Researcher: A phenylalanine sits in a loop of this site, between a lysine and a cysteine. It belongs to a bacterial LITAF domain-containing protein, and the binder is an antibody Fv.

Target: MGPQTLFFNRNSFLPFLMMNEIQAAEKLQQFAVDKELPFRETALFGVKCPYCGKSDRIRTLEHPEELKDRFTAEEMKRYSALWMTVAPCGEFLGICKFCLNIIKLLENRRRAEAL

Starting antibody: VH: QVQLQESGPGLVAPSQSLSITCTVSGFSLTDYDVNWVRQPPGKGLEWLGMIDDDGYEDYNSALKSRLSISKDNSKSQVFLKMNSLHTDDTARYYCARDSRASLGYWGQGTTVTVSS VL: DIVLTQSPASLSASVGETVTITCRASGNVNNILAWYQQKQGKSPQLLVYYANSLADGVPSRFSGSGSGTQYSLKINSLQPDDFGSYYCQHLKGGKGTFGGGTKLEIK

Modelled complex:
Amino acid sequence: MGPQTLFFNRNSFLPFLMMNEIQAAEKLQQFAVDKELPFRETALFGVKCPYCGKSDRIRTLEHPEELKDRFTAEEMKRYSALWMTVAPCGEFLGICKFCLNIIKLLENRRRAEAL
Amino acid sequence: QVQLQESGPGLVAPSQSLSITCTVSGFSLTDYDVNWVRQPPGKGLEWLGMIDDDGYEDYNSALKSRLSISKDNSKSQVFLKMNSLHTDDTARYYCARDSRASLGYWGQGTTVTVSS
Amino acid sequence: DIVLTQSPASLSASVGETVTITCRASGNVNNILAWYQQKQGKSPQLLVYYANSLADGVPSRFSGSGSGTQYSLKINSLQPDDFGSYYCQHLKGGKGTFGGGTKLEIK
Repeated sequence: MGPQTLFFNRNSFLPFLMMNEIQAAEKLQQFAVDKELPFRETALFGVKCPYCGKSDRIRTLEHPEELKDRFTAEEMKRYSALWMTVAPCGEFLGICKFCLNIIKLLENRRRAEAL
Repeated sequence: QVQLQESGPGLVAPSQSLSITCTVSGFSLTDYDVNWVRQPPGKGLEWLGMIDDDGYEDYNSALKSRLSISKDNSKSQVFLKMNSLHTDDTARYYCARDSRASLGYWGQGTTVTVSS
Repeated sequence: DIVLTQSPASLSASVGETVTITCRASGNVNNILAWYQQKQGKSPQLLVYYANSLADGVPSRFSGSGSGTQYSLKINSLQPDDFGSYYCQHLKGGKGTFGGGTKLEIK
């Protein structure tokens, strides 16, 4: 029995801090799809998606601080928490416009890495 | 207000080529992808292909050799061309805007009949 | 290429009933699955995107669910306006594919 399944009741709040990187990325993907993120971003030329293999289809996601006036305070809190779970060291994040996977962007966005 | 409208020839002879124009308004073709879909009479929807905001094209594998999609961003127009028509290409042809990995906005469609 | 298999191909139901339409994918589509309604003589209209997100203006009696290769569209409390055809769709890598459709008819 995993420790995350003990002692919960129907009113317990599951904070994002208990969520692993992959679970958070799935929720971040849904948030990005729902909000049509990124709003405007050019492709990262020469960068291949590590999931689908297509080049030039990764877009940089806007960092939560870039979006502070675009969403409600609750939405921004959720986006920021998901971002911090996926990129705890301040990494850039991207999304592939074709497969919608969330991607870590390293070396100043010159390299894409799967989660 | 997002709108798409298809304009095509109506009646075309077999072995000839089909050209349909999708005219869009309320959004820029540099920001959104456009897809082509057809529906033969009494049958289901068939995806034909797409052109994305950057000009990347992809096509239904079974029809790829006969299809081309292009666009003119400044005129807000997307073009579908299909060569070597058969009577089985009789259908209603739609253009639709892709957003959220889904087709949220559709034109009314234009009927193309392939007949001698 | 992904193949989508819808079932049933046709379905009869009465106003007020609840129905479920299914879509099985030949491979994992990772929730990138949309549902459309098409009324006779009209263009398709988006109902659900990303497996379970309702499109703008769609009544809450419609809901999508599923994951991996198995997806469903549920329609609670059918209204007269809900009769028509329903299609699932997957769009990956620029390529799209539609399910074969489900015709929902008044009983």

Modeller: That is target F98. The site also includes basic K54, R57, R59 and K97, and a helix bearing E26, Q29, Q30, V33 and D34. All structures and binding outcomes here are computed predictions, not measurements. Numbering is sequential along each chain, and antibody residues are marked heavy or light.

Researcher: What does light L91→G + G93→Q do in CDR-L3?

Modeller: The modelled interaction gets stronger, making this the incumbent. Light 93 trades a backbone hydrogen bond with target F98 for a hydrogen bond to R57 and packing against K97. Glutamine's reach may help, but light 91, though making no steady contact, could also contribute.

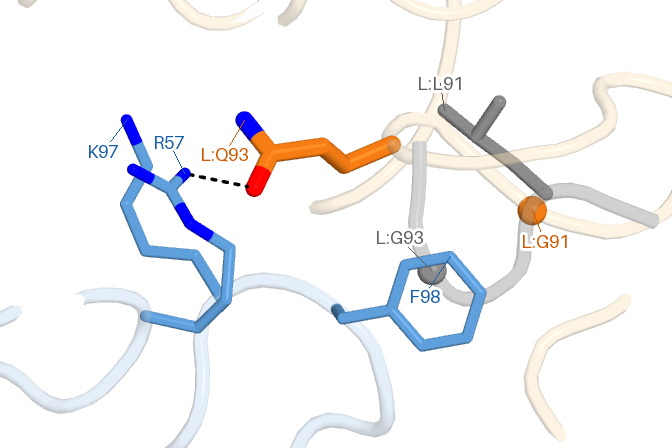
Light G93→Q + L91→G by target R57, K97 and F98, with old side chains gray, new ones orange and target residues blue. Each close-up shows one of several predicted models, with close polar atoms joined by dashes; the text follows the consensus of the predictions, so the two can differ.

Researcher: And heavy D33→H + R100→G?

Modeller: It is predicted to bind far worse. Heavy D33 forms a salt bridge with target K97, while heavy R100 lies against V33 and E36. Removing both leaves no reliable pose, so the blame cannot be divided.

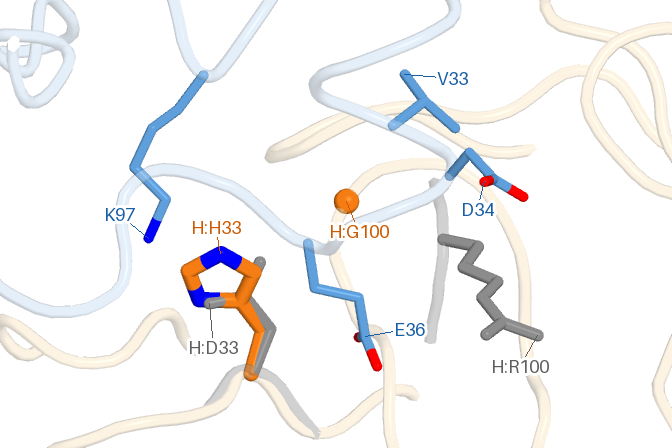
Heavy D33→H + R100→G, overlaid on the earlier pose near target V33, E36 and K97.

Researcher: What about heavy D54→Y + light Y49→R?

Modeller: Predicted binding falls sharply, and the pose becomes uncertain. Tyrosine cannot reproduce the salt bridges from heavy D54 to target R57 and R59. The framework ring of light Y49, which lies against target V33 and D34, goes too.

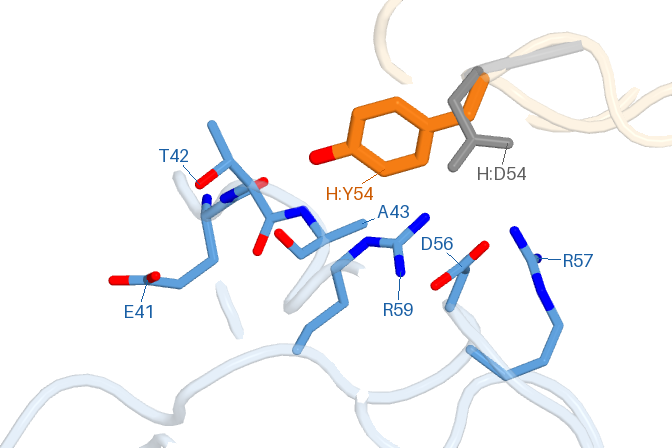
Heavy D54→Y, overlaid on the earlier pose near target R57 and R59.

Researcher: How does light Y50→L + K95→I fare?

Modeller: It is predicted to bind better and becomes the incumbent. In CDR-L2, tyrosine contacts target Q29, Q30 and V33, whereas leucine covers V33 and D34. Light N28 and N30 gain hydrogen bonds to target E26, perhaps because the smaller residue lets CDR-L1 settle against the helix. Light 95 makes no steady contact either way.

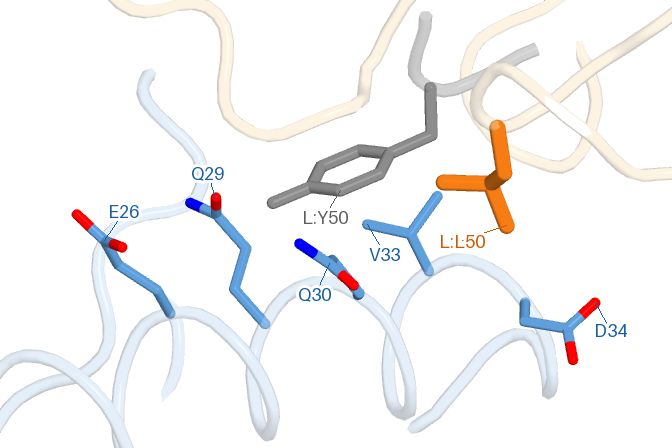
Light Y50→L beside target Q29, Q30, V33 and D34.

Researcher: Next, heavy Y56→F + A101→V?

Modeller: The modelled interaction gets much weaker. Without its hydroxyl, heavy 56 loses a hydrogen bond to target K54, and it also leaves F98. The valine reaches target V33 and L100, but heavy S99 and R100 lose contacts with E36, suggesting that added bulk displaces CDR-H3.

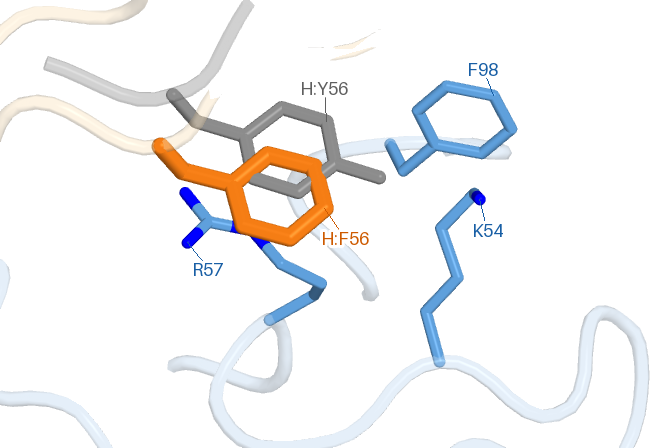
Heavy Y56→F beside target K54, R57 and F98.

Researcher: What happens with light N30→R + K92→Y?

Modeller: Binding is predicted to be far worse. Light N30 hydrogen-bonds to target Q29, Q30 and the E26 backbone, whereas arginine bonds to N101 instead. Light 92 gives up packing against target L100 and only grazes C99 and N101, and the pose shifts.

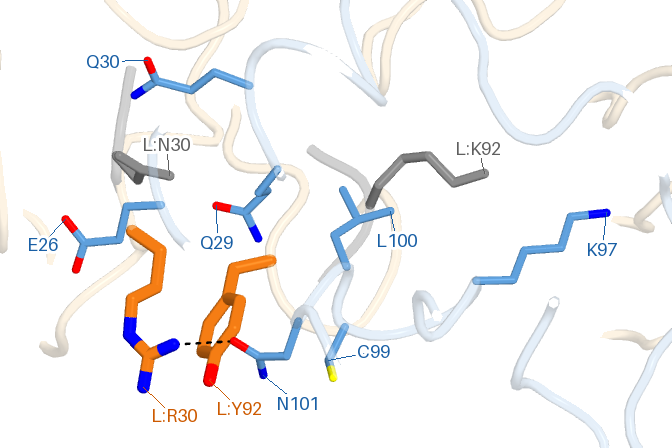
Light N30→R + K92→Y near target E26, Q30, L100 and N101.

Researcher: And light N30→R + I32→M?

Modeller: The modelled interaction weakens. Methionine lies more fully against target Q29, Q30 and V33 than isoleucine does, but light 30 keeps only part of its helix contacts and light N28 releases E26. Extra packing apparently cannot repay those hydrogen bonds.

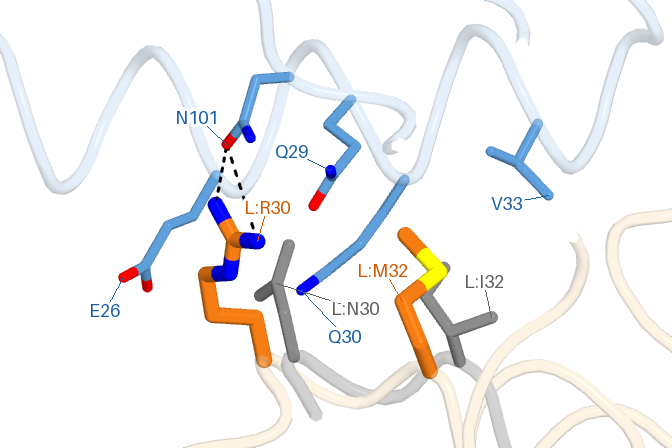
Light N30→R + I32→M near target E26, Q30, V33 and N101.

Researcher: What of light K92→Y + Q93→G?

Modeller: This pair is predicted to bind worse. Tyrosine moves light 92 from target L100 to C99, and glycine restores the backbone bond with F98. The pose shifts, gaining heavy-chain salt bridges but losing light-chain bonds to target E26, seemingly a poor trade.

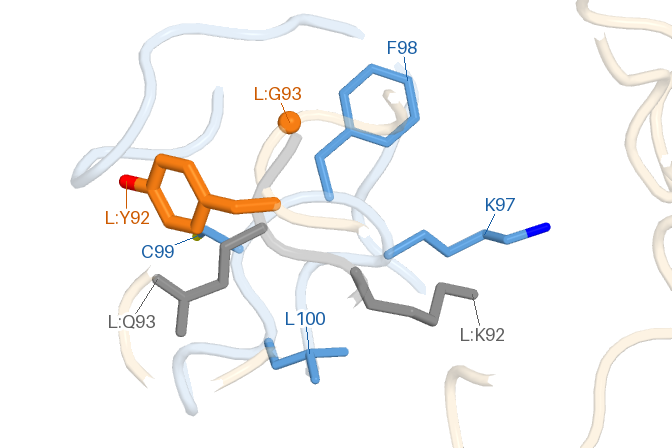
Light K92→Y + Q93→G near target F98, C99 and L100.

Researcher: Suppose the trial is light N30→R + L50→Y?

Modeller: Predicted binding drops. Tyrosine regains its hydrogen bond to target Q29, while arginine leaves the helix for C99 and N101. Arginine reaches N101 in each of these pairings, so it may be too long for asparagine's place, though it always comes with another replacement.

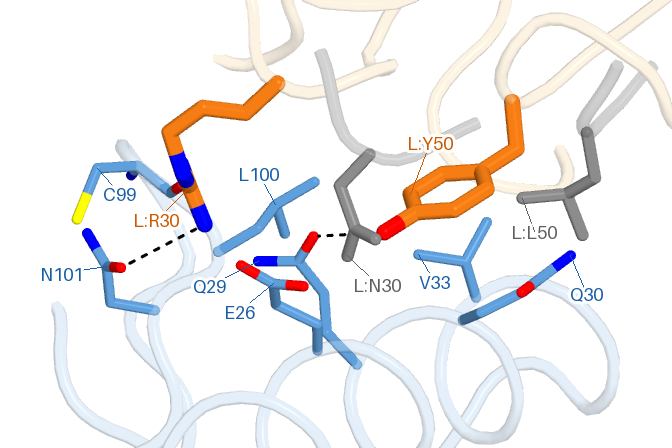
Light N30→R + L50→Y near target Q29, V33, C99 and N101.

Researcher: How about heavy Y32→W + light I32→D?

Modeller: The modelled interaction is far weaker, with no dependable pose. The original residues only brush the target, heavy Y32 at E36 and light I32 at Q29 and V33, so contacts explain little. A charge beside hydrophobic V33 could be costly, as could the larger ring.

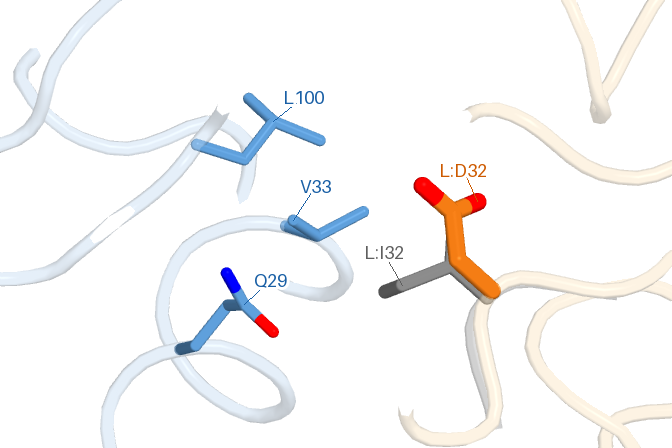
Light I32→D, overlaid on the earlier pose near target Q29, V33 and L100.

Researcher: And light N28→E + K92→E?

Modeller: It is expected to bind much worse. Light 28 loses its hydrogen bond to target E26, and light 92 its packing against L100. Glutamate lacks asparagine's hydrogen-bond donor and may be repelled by E26.

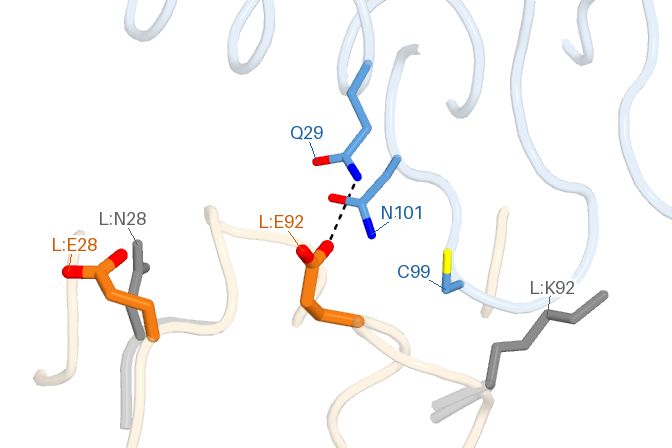
Light N28→E + K92→E near target Q29, C99 and N101.

Researcher: What comes of light N30→P + Y49→R?

Modeller: A large loss in predicted binding. Proline has no amide side chain and keeps only a backbone bond to target Q30, while light N28 again releases E26. Arginine at light 49 finds no steady partner, where tyrosine grazes target D34.

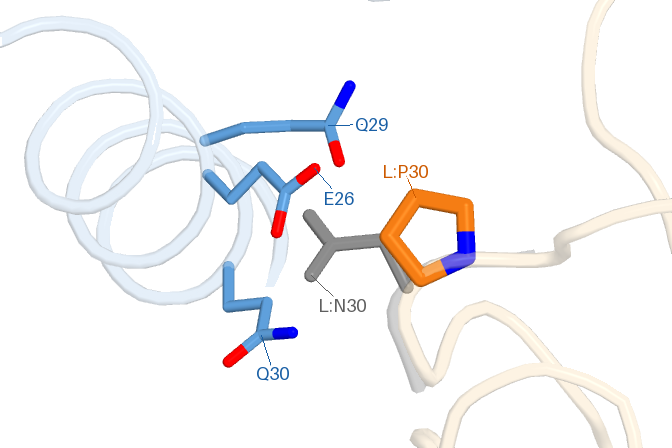
Light N30→P beside target E26, Q29 and Q30.

Researcher: And heavy D54→F + A101→V?

Modeller: The modelled interaction gets much weaker, and no trustworthy pose emerges. Phenylalanine removes salt bridges to target R57, R59 and K97, while valine enlarges a residue close to V33. Both aromatic replacements at heavy 54 suggest its charge matters, although neither is isolated.

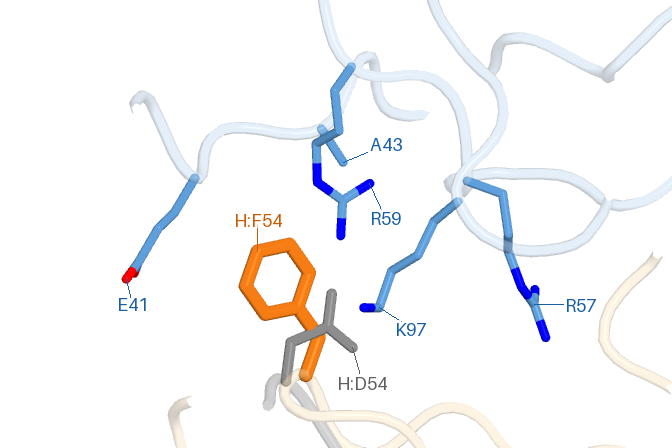
Heavy D54→F near target R57, R59 and K97.

Researcher: What does heavy D31→N + light Q93→I give?

Modeller: Predicted binding is essentially unchanged, so the incumbent stays. Heavy 31 has no steady contact in either form. Isoleucine rests against target K97 and F98, where glutamine skims F98 and C99, so light 93 seems tolerant.

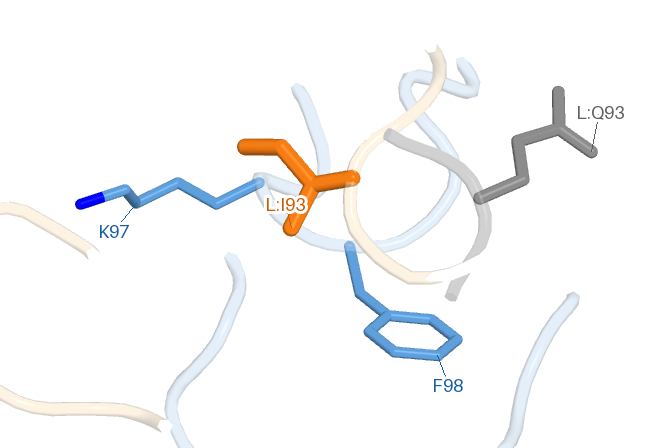
Light Q93→I beside target K97 and F98.

Researcher: Then heavy D53→Y + D98→P?

Modeller: The modelled interaction gets stronger, and this becomes the incumbent. In CDR-H2, heavy D53 pairs with target K97 but sits near the like charge of E41. Tyrosine hydrogen-bonds to E41 and R59 and lies against E41 and K97, plausibly replacing repulsion with a useful fit. Light K92 also gains bonds to target C99 and N101. Heavy 98 makes no steady contact, but proline could stiffen CDR-H3.

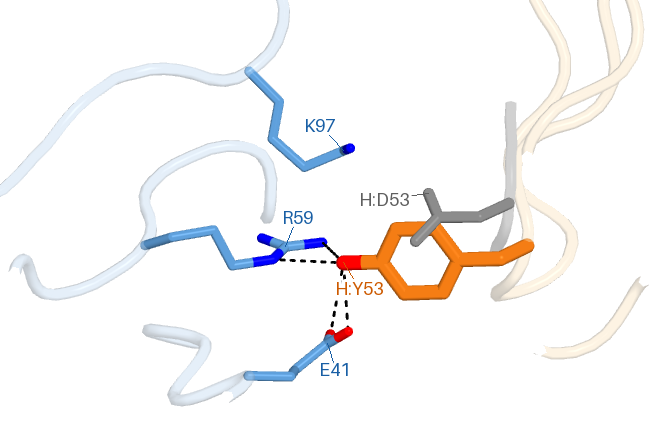
Heavy D53→Y among target E41, R59 and K97.

Researcher: How does heavy D52→P + light N28→I do?

Modeller: It is predicted to bind worse. Proline swaps salt bridges with target R57 and K97 for simple packing against K97, and isoleucine cannot hydrogen-bond to E26. New backbone bonds from CDR-H2 apparently do not compensate.

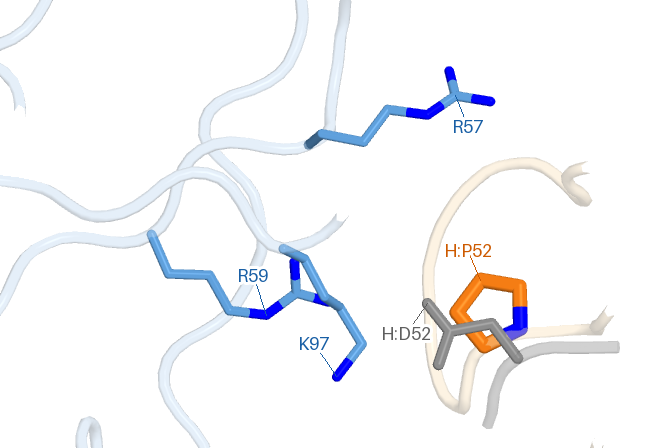
Heavy D52→P near target R57, R59 and K97.

Researcher: And heavy Y53→D + light L50→Y?

Modeller: Predicted binding weakens greatly. Aspartate recovers the salt bridge to target K97 but gives up E41 and R59. Light Y50 returns to target Q29 and Q30, and light N28 and N30 lose their bonds to E26. That mirrors the earlier gains without separating the two positions.

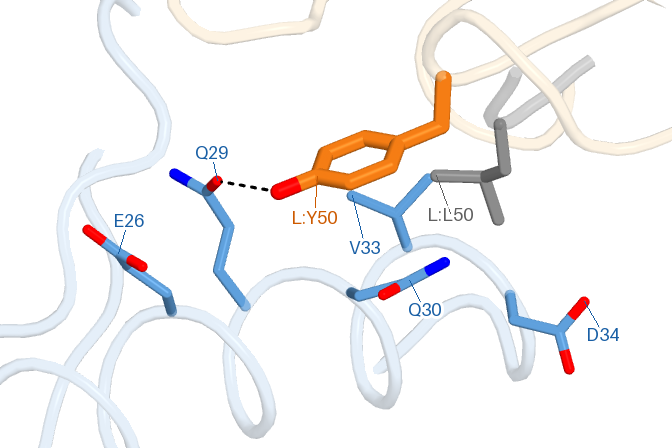
Light L50→Y beside target E26, Q29, Q30 and V33.

Researcher: Which design comes out best overall?

Modeller: The incumbent, carrying heavy D53→Y + D98→P and light Y50→L + L91→G + G93→Q + K95→I. It is predicted to bind far better than the start, with a confidently modelled interface.

Final antibody: VH: QVQLQESGPGLVAPSQSLSITCTVSGFSLTDYDVNWVRQPPGKGLEWLGMIDYDGYEDYNSALKSRLSISKDNSKSQVFLKMNSLHTDDTARYYCARPSRASLGYWGQGTTVTVSS VL: DIVLTQSPASLSASVGETVTITCRASGNVNNILAWYQQKQGKSPQLLVYLANSLADGVPSRFSGSGSGTQYSLKINSLQPDDFGSYYCQHGKQGIGTFGGGTKLEIK

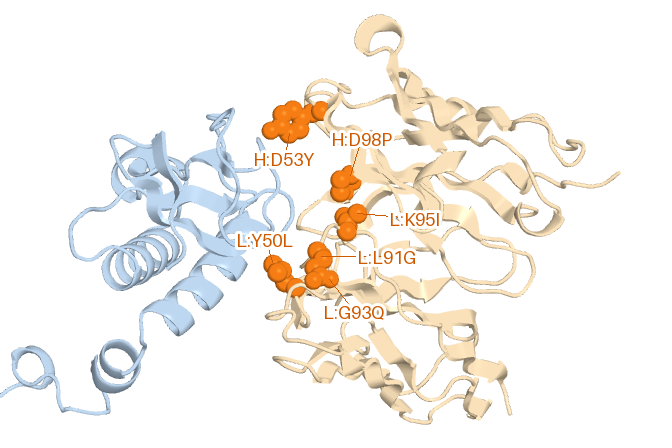
The final complex, with the target pale blue, the antibody pale orange and changed side chains as orange spheres.

Researcher: What does this target want from a binder?

Modeller: The predictions favor aspartates at heavy 52 and 54 facing target R57, R59 and K97, with a neutral tyrosine between them where E41 lies close. Heavy Y56 rests against target R57, and heavy S99 and R100 hold E36 and D34. Along the helix, they favor short amides at light 28 and 30 for target E26, Q29 and Q30, and aliphatic residues at light 32 and 50 over V33. Light K92 bonds to target C99 and N101, while light 93 and 94 meet F98.

With replacements always paired, each warning is an inference. The predictions argue against aromatics at heavy 54, valine at heavy 101, arginine or proline at light 30, arginine at light 49, tyrosine at light 92, and acids at light 28, 32 or 92.